# Editing a minibinder against an archaeal Lrp/AsnC regulator

## The starting design

The starting design is an 86-residue helical minibinder set against an archaeal transcription regulator of the Lrp/AsnC family, possibly a single domain of it.

Target sequence: MVVDHARLGFTNHVFMGVDALPERYLDVGKEFRKVPEIRHAWSSSGDHMFMLELLARDNDHLQDVSDRIRKIAGVTRICPAVVKEALKGEV

Starting binder: NEKGDISKEELEAFRKEIEKELEELFEDIRNHPDDPNWEDRLVEFHQEKVAIFLRRAKKPTPDKKKFLKWLNRLGFRILQFMAEMQ

Predicted complex (target, then binder):
Amino acid sequence: MVVDHARLGFTNHVFMGVDALPERYLDVGKEFRKVPEIRHAWSSSGDHMFMLELLARDNDHLQDVSDRIRKIAGVTRICPAVVKEALKGEV
Amino acid sequence: NEKGDISKEELEAFRKEIEKELEELFEDIRNHPDDPNWEDRLVEFHQEKVAIFLRRAKKPTPDKKKFLKWLNRLGFRILQFMAEMQ
């Protein structure tokens, strides 16, 4: 039964903070272009160096994408945050 | 500043110097888009400025934290420029 899990949208939309060695900033940013699941990337003045928007089909896909991002040379930390609130009419 | 640690005033002067140099580099690249090394020039520019900052910033202070965040935002501007040049 697909009830609230599919309706929460968390499998489709993930935000991820990424920190990297300062000297690797541009190289890491260039590597993000090679990851098709990354829909958008921002420079963050908050807690993280980058903020990414990812699209993932399911938790296994999210884990695979996260692992690929984590392995980019110079990445020191990733912090995923799954969107839990469904928009009205997206059931 | 004479103790080897970069001062607030030196940080501001460095920021202005970086902004001027980057704008000149952007303009040069726009005028010579056939330069096969233009991406490397931007990467090396940013790496050099980061290296200078890390070497000269001895003690952690709020101003230095802000400056490093500004360098990251500058790096993002460079990424945007690279995307536009494709």

All structures here are computed, and every statement about binding comes from a prediction of the interface, not from a measurement.

The binder meets the target with its second and third helices. From helix 2, V43, H46 and V50 cover a helical patch of the target made of P22, E23, Y25 and L26. From helix 3, L68, N72 and I78 close on the same patch, while L79 and M82 follow the target helix toward G29, K30 and R33. Binder F76 reaches across target Y25 to the strand residues A41, W42 and S43, and binder K69 hydrogen-bonds to the target backbone at S45.

Each mutant is made from the best design so far, called the parent, and compared with it. Edits always name binder residues.

## H46Y+A83E

H46Y+A83E is predicted to strengthen binding. In helix 2, Y46 lies against target Y25 and L26 as the histidine does, and its larger ring may cover them better. In helix 3, position 83 only grazes target R33 before and after, although glutamate brings a complementary charge. Binder V43 loses its contact with target L26. The contacts do not reveal which edit matters, and both are carried forward.

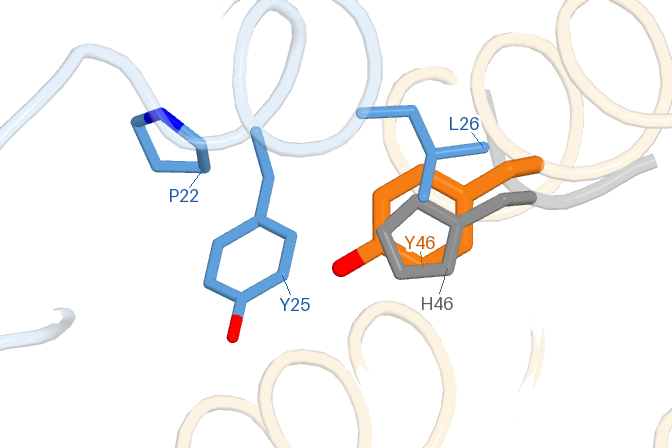
H46Y beside target P22, Y25 and L26, with the old side chain in gray, the new one in orange and target residues in blue. Throughout, dashed lines are the polar contacts of just the one model drawn; the text counts only contacts that most of the models share.

## K3G

K3G leaves predicted binding essentially unchanged. This loop position has no lasting contact with the target as either lysine or glycine. Elsewhere, target R33 gains a salt bridge with binder E39 and loses its hydrogen bond with the backbone of binder L79. The parent stays.

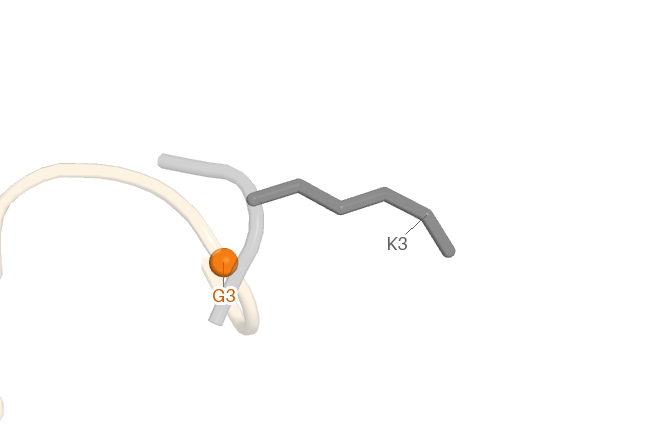
K3G, with no target residue near enough to draw.

## L42M+L68Y

L42M+L68Y gives a large predicted loss. In the parent, L42 in helix 2 brushes target L26, and L68 in helix 3 rests on target P22. The mutant cannot be placed reliably, so there are no new contacts to read. Tyrosine may be too bulky beside P22, or methionine may disturb the binder's own packing. Neither edit is kept.

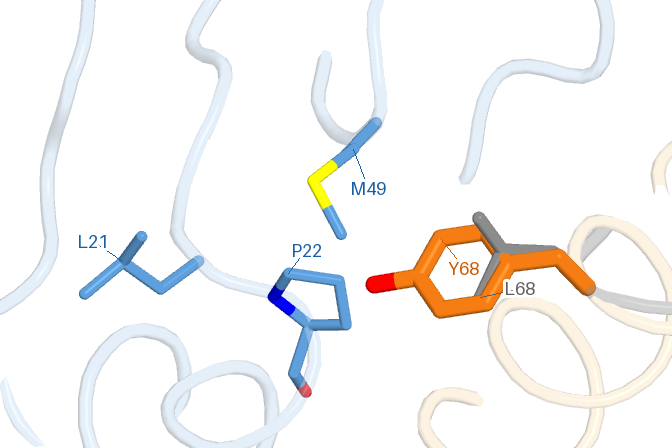
L68Y laid onto the parent's pose, with target L21, P22 and M49.

## E39D+G75E

E39D+G75E is predicted to weaken binding sharply. In the parent, E39 in helix 2 is marginally in touch with target K30 and R33, as is G75 in helix 3 with target Y25 and L26. No dependable pose emerges for the mutant. A charged side chain forced against that largely nonpolar patch is a plausible cause, though the pair does not isolate it. The parent stands.

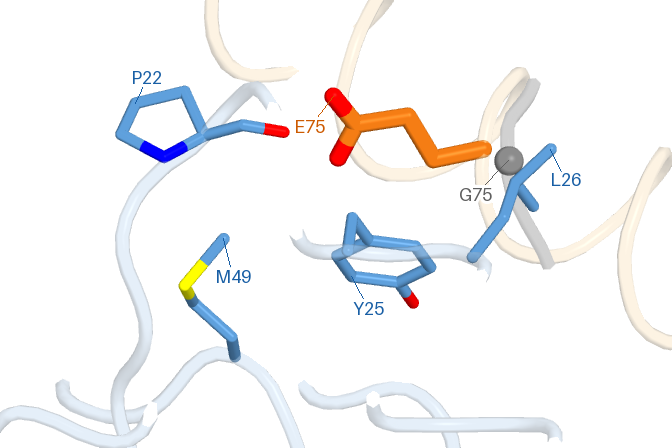
G75E laid onto the parent's pose, with target P22, Y25, L26 and M49.

## Q47K

Q47K brings a predicted gain. The helix 2 glutamine hydrogen-bonds to target D27, and lysine turns that contact into a salt bridge. K47 also sits near the like charge of target R24, but the attraction to D27 appears to outweigh the repulsion. This mutant becomes the parent.

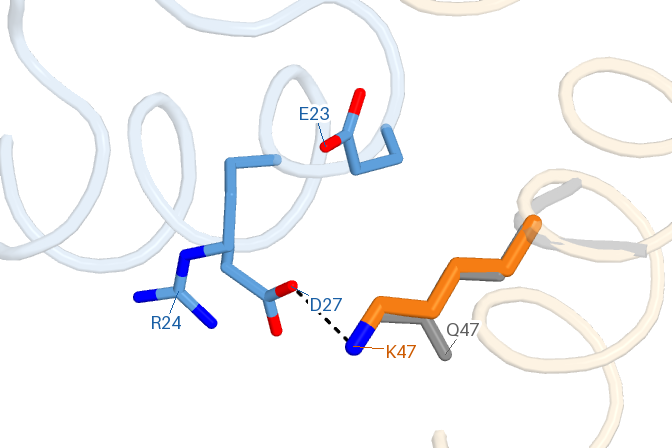
Q47K with target E23, R24 and D27.

## E39D+L54Q

E39D+L54Q is predicted to strengthen binding. Both helix 2 positions go from glancing contacts to defined polar ones: D39 forms a salt bridge with target K30, and Q54 gives target E23 a hydrogen bond that a leucine side chain cannot offer. Either or both may account for the gain, and both are kept. Since D39 is tolerated here, G75E is the likelier cause of the loss in E39D+G75E.

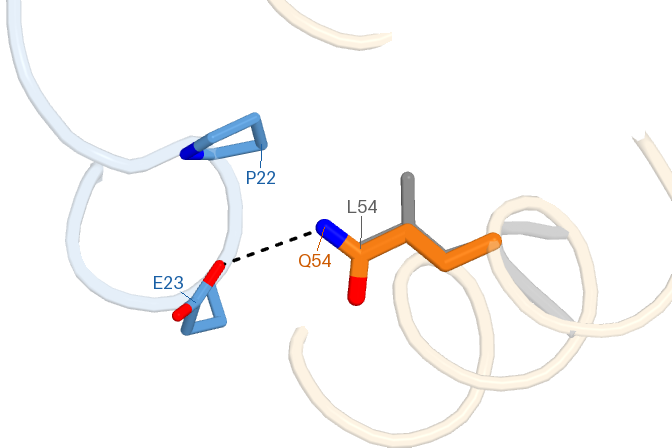
L54Q with target P22 and E23.

## L79F+Q86L

For L79F+Q86L, the predicted loss is large. L79 in helix 3 nestles among target Y25, L26, G29 and F50, whereas F79 retains only G29 and F50. The terminal residue, previously free of steady contact, leans on target R33 as leucine.

Binder D40 gains a salt bridge with target K30 and binder M82 reaches target L26, but binder K69 and N72 lose their hold on target S45 and Y25, respectively. The rigid ring may fit poorly and shift helix 3, although L86 could also contribute. Both edits are dropped.

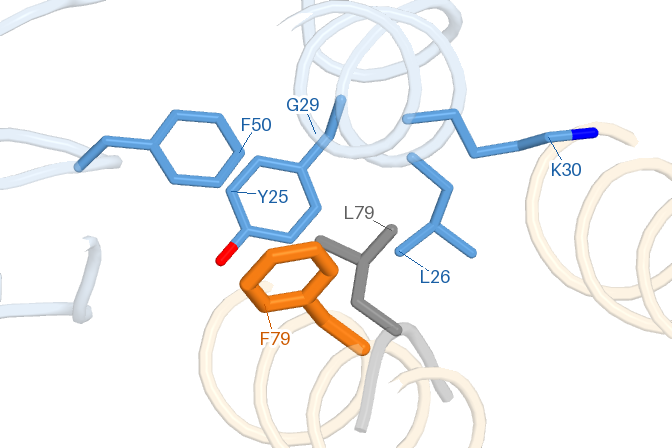
L79F with target Y25, L26, G29, K30 and F50.

## R73E

R73E is predicted to weaken binding greatly. R73 in helix 3 only skims target S43, yet the mutant adopts a different pose, with E73 in faint contact with target P36. So slight an original contact does not explain the result, though the charge reversal may upset longer-range electrostatics. R73 stays.

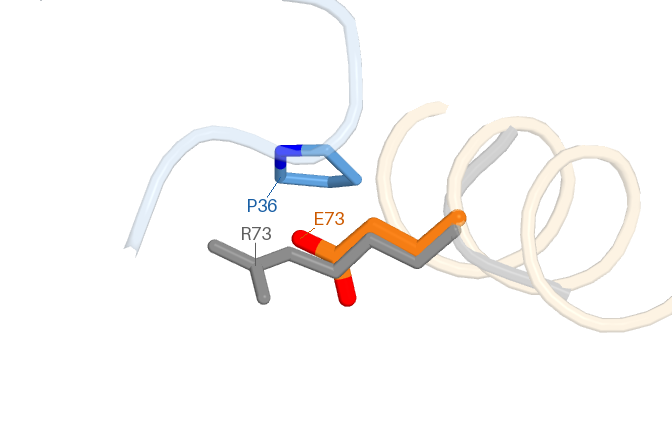
R73E near target P36, with the parent laid onto the new pose.

## L42V+K47H+L79A

L42V+K47H+L79A produces a large predicted loss. The binder sits differently: H47 meets target L8 and the backbone of R7, A79 touches target H5, and V42 lacks even leucine's light contact with target L26. Giving up both the K47 salt bridge to target D27 and the nonpolar bulk of L79 probably undermines the original site, but the shares cannot be separated. The parent is retained.

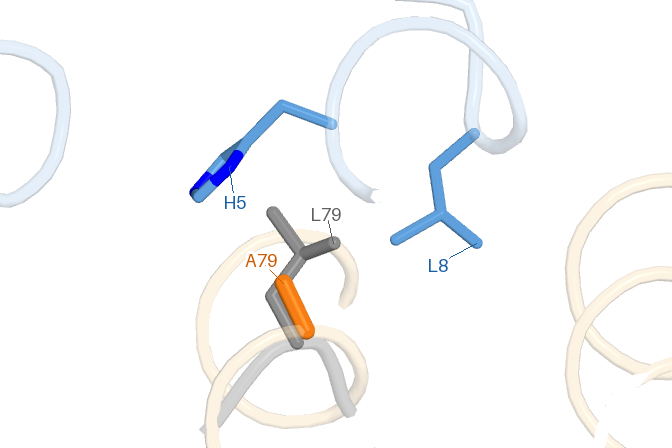
L79A near target H5 and L8, with the parent laid onto the new pose.

## L22V+E44A+W70F

L22V+E44A+W70F yields a predicted gain. These binder positions lie in helices 1, 2 and 3, and none engages the target steadily before or after. Elsewhere, binder E83 now forms a salt bridge with target R33, while binder L79 loses touch with target F50. The effect seems indirect, perhaps through how the helices settle together. All three edits pass into the parent.

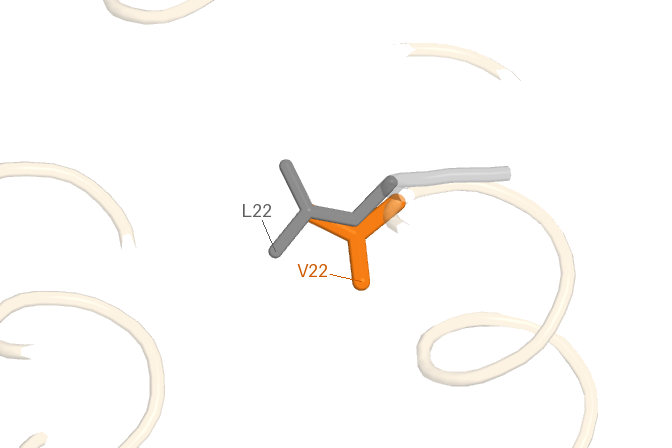
L22V, with no target residue within drawing range.

## D39N+V50I+F76L

D39N+V50I+F76L is predicted to weaken binding severely. In the parent, D39 pairs with target K30, V50 covers target P22 and E23, and F76 lies on the target strand. The mutant moves to another pose, where N39 hydrogen-bonds to target D4 and R7, I50 grazes target R57, and L76 contacts target F10, P36 and E37. The missing charge, the added bulk at 50 or the missing ring could each unseat it. None is kept.

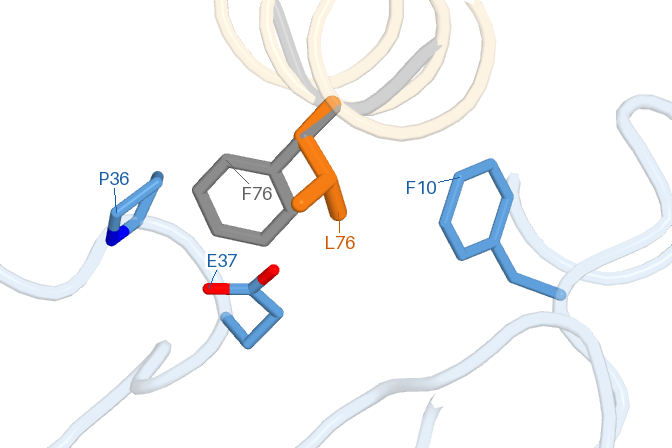
F76L near target F10, P36 and E37, with the parent laid onto the new pose.

## E83Y

E83Y gives a predicted loss. Tyrosine rests against target R33 but cannot replace the glutamate's salt bridge. As a lone edit, it suggests that this end of helix 3 benefits more from negative charge than from aromatic surface. E83 stays.

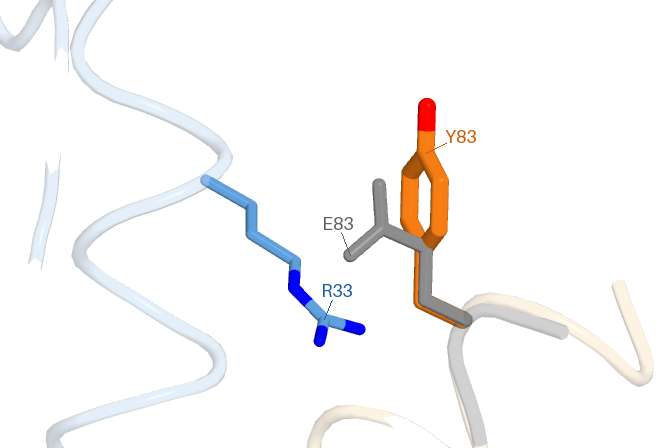
E83Y with target R33.

## Y46W+Q54L+E83P

Y46W+Q54L+E83P leads to a large predicted loss. W46 remains on target Y25 and L26 and adds a hydrogen bond to the backbone of target P22, and binder L79 regains target F50. Against that, L54 gives up the hydrogen bond to target E23, and P83 touches target R33 without a salt bridge. Proline may also distort helix 3. Tryptophan's own effect is unresolved, and the parent stands.

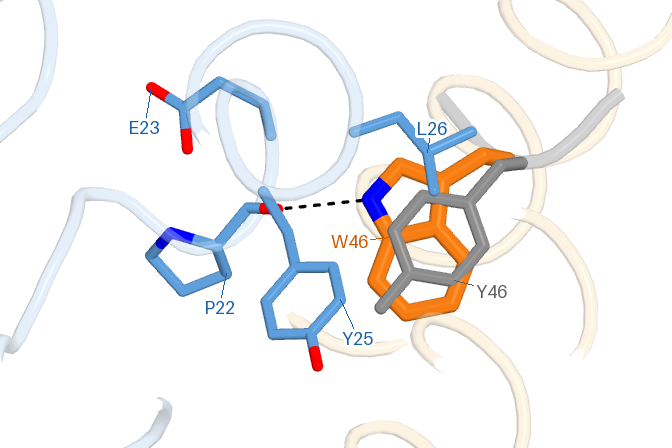
Y46W with target P22, E23, Y25 and L26.

## G75L

G75L is predicted to weaken binding drastically. Glycine makes only light contact with target Y25 and L26, and with leucine the binder finds no trustworthy placement. Both a nonpolar side chain here and a charged one in E39D+G75E accompany a lost pose, which points to size: helix 3 probably passes too close to the target to fit either. G75 is retained.

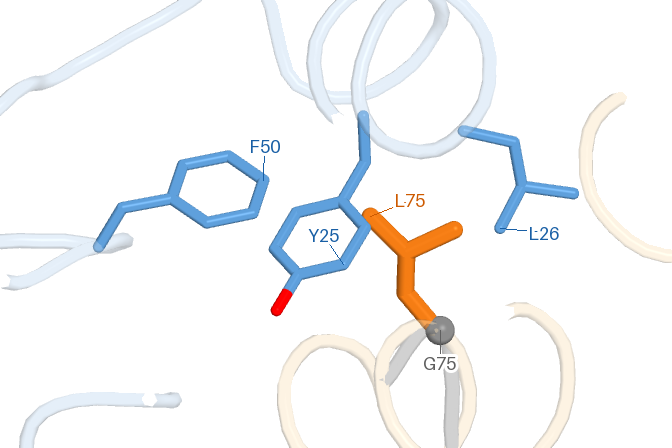
G75L laid onto the parent's pose, with target Y25, L26 and F50.

## Y46F+E83A

Y46F+E83A comes out as a predicted loss. F46 preserves the ring's contacts with target Y25 and L26, while A83 scarcely reaches target R33. The missing salt bridge is the simplest reading and agrees with E83Y, though a role for the hydroxyl of Y46 is not excluded. Neither edit is kept.

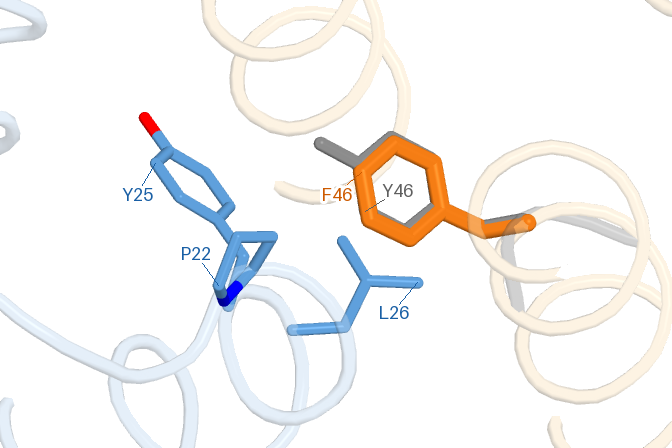
Y46F with target P22, Y25 and L26.

## Q54R+N72Q+M82L

Q54R+N72Q+M82L is predicted to weaken binding by a wide margin. R54 converts the hydrogen bond with target E23 into a salt bridge, and L82 lies against target K30 as methionine does. Q72 still touches target Y25 but loses the backbone hydrogen bond to it, and trades target M49 for H48, bonding to that residue's backbone. Binder L79 shifts from target Y25 to F50. The longer amide may loosen the fit around Y25, but no edit is isolated. The parent stays.

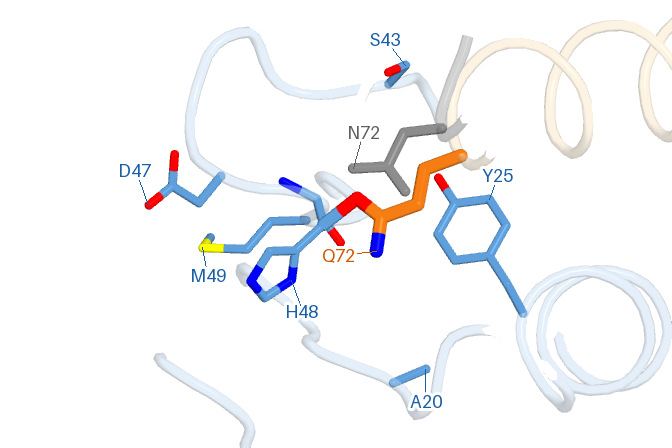
N72Q with target A20, Y25, S43, D47, H48 and M49.

## D39Y+F76S

With D39Y+F76S, the predicted loss is steep. In helix 2, Y39 rests on target K30 and hydrogen-bonds to it, but the aspartate's salt bridge is gone, and binder M82 also loses contact with K30. In helix 3, the ring of F76 covers target A41, W42 and S43, whereas the small, polar S76 only brushes target Y25 and S43. As in D39N+V50I+F76L, the acid at 39 and the ring at 76 disappear together, so either or both may be responsible. Neither edit is carried forward.

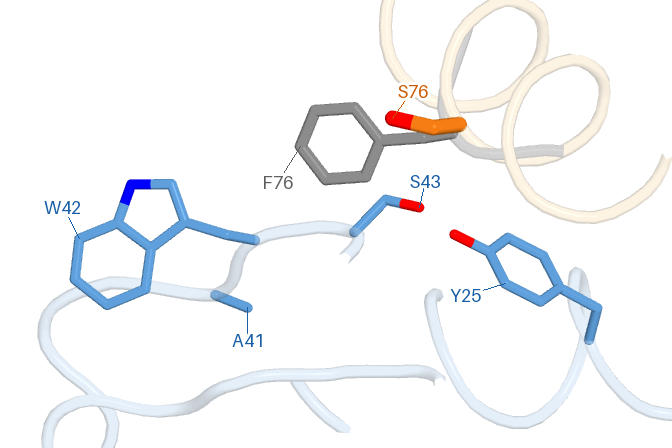
F76S with target Y25, A41, W42 and S43.

## The final design

The best design overall carries L22V+E39D+E44A+H46Y+Q47K+L54Q+W70F+A83E. It is predicted to bind far more strongly than the starting design, and its interface is modelled with confidence.

Final binder: NEKGDISKEELEAFRKEIEKEVEELFEDIRNHPDDPNWDDRLVAFYKEKVAIFQRRAKKPTPDKKKFLKFLNRLGFRILQFMEEMQ

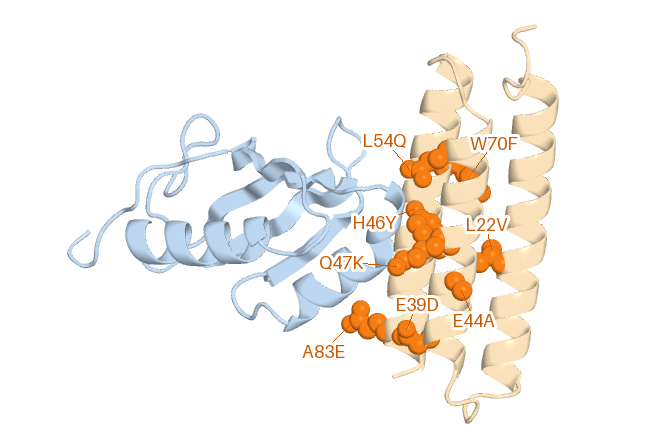
The whole final complex, with the target in pale blue, the binder in pale orange and side chains that differ from the start as orange spheres.

## What this target wants from a binder

The predictions favor a close, largely nonpolar fit around target Y25 and L26. The binder supplies it with an aromatic ring at 46, aliphatic side chains at 78 and 79, and glycine at 75 to leave room. Alongside, binder V50 covers target P22 and E23, N72 holds target Y25 and M49, F76 lies over the target strand from A41 to S43, and M82 meets target K30.

Around that core, they favor polar partners for the target's charges: binder D39 for K30, K47 for D27, Q54 for E23 and E83 for R33. Single edits support the positive charge at 47 and the negative charge at 83, whereas D39 and Q54 are supported only in combination.

The clearest things to avoid are a bulky residue at 75, charge reversal at 73 and loss of the acid at 83. Resizing L79, removing the ring of F76, lengthening N72, enlarging L68 and putting proline at 83 also call for caution, since each accompanies a large predicted loss, though always alongside other edits.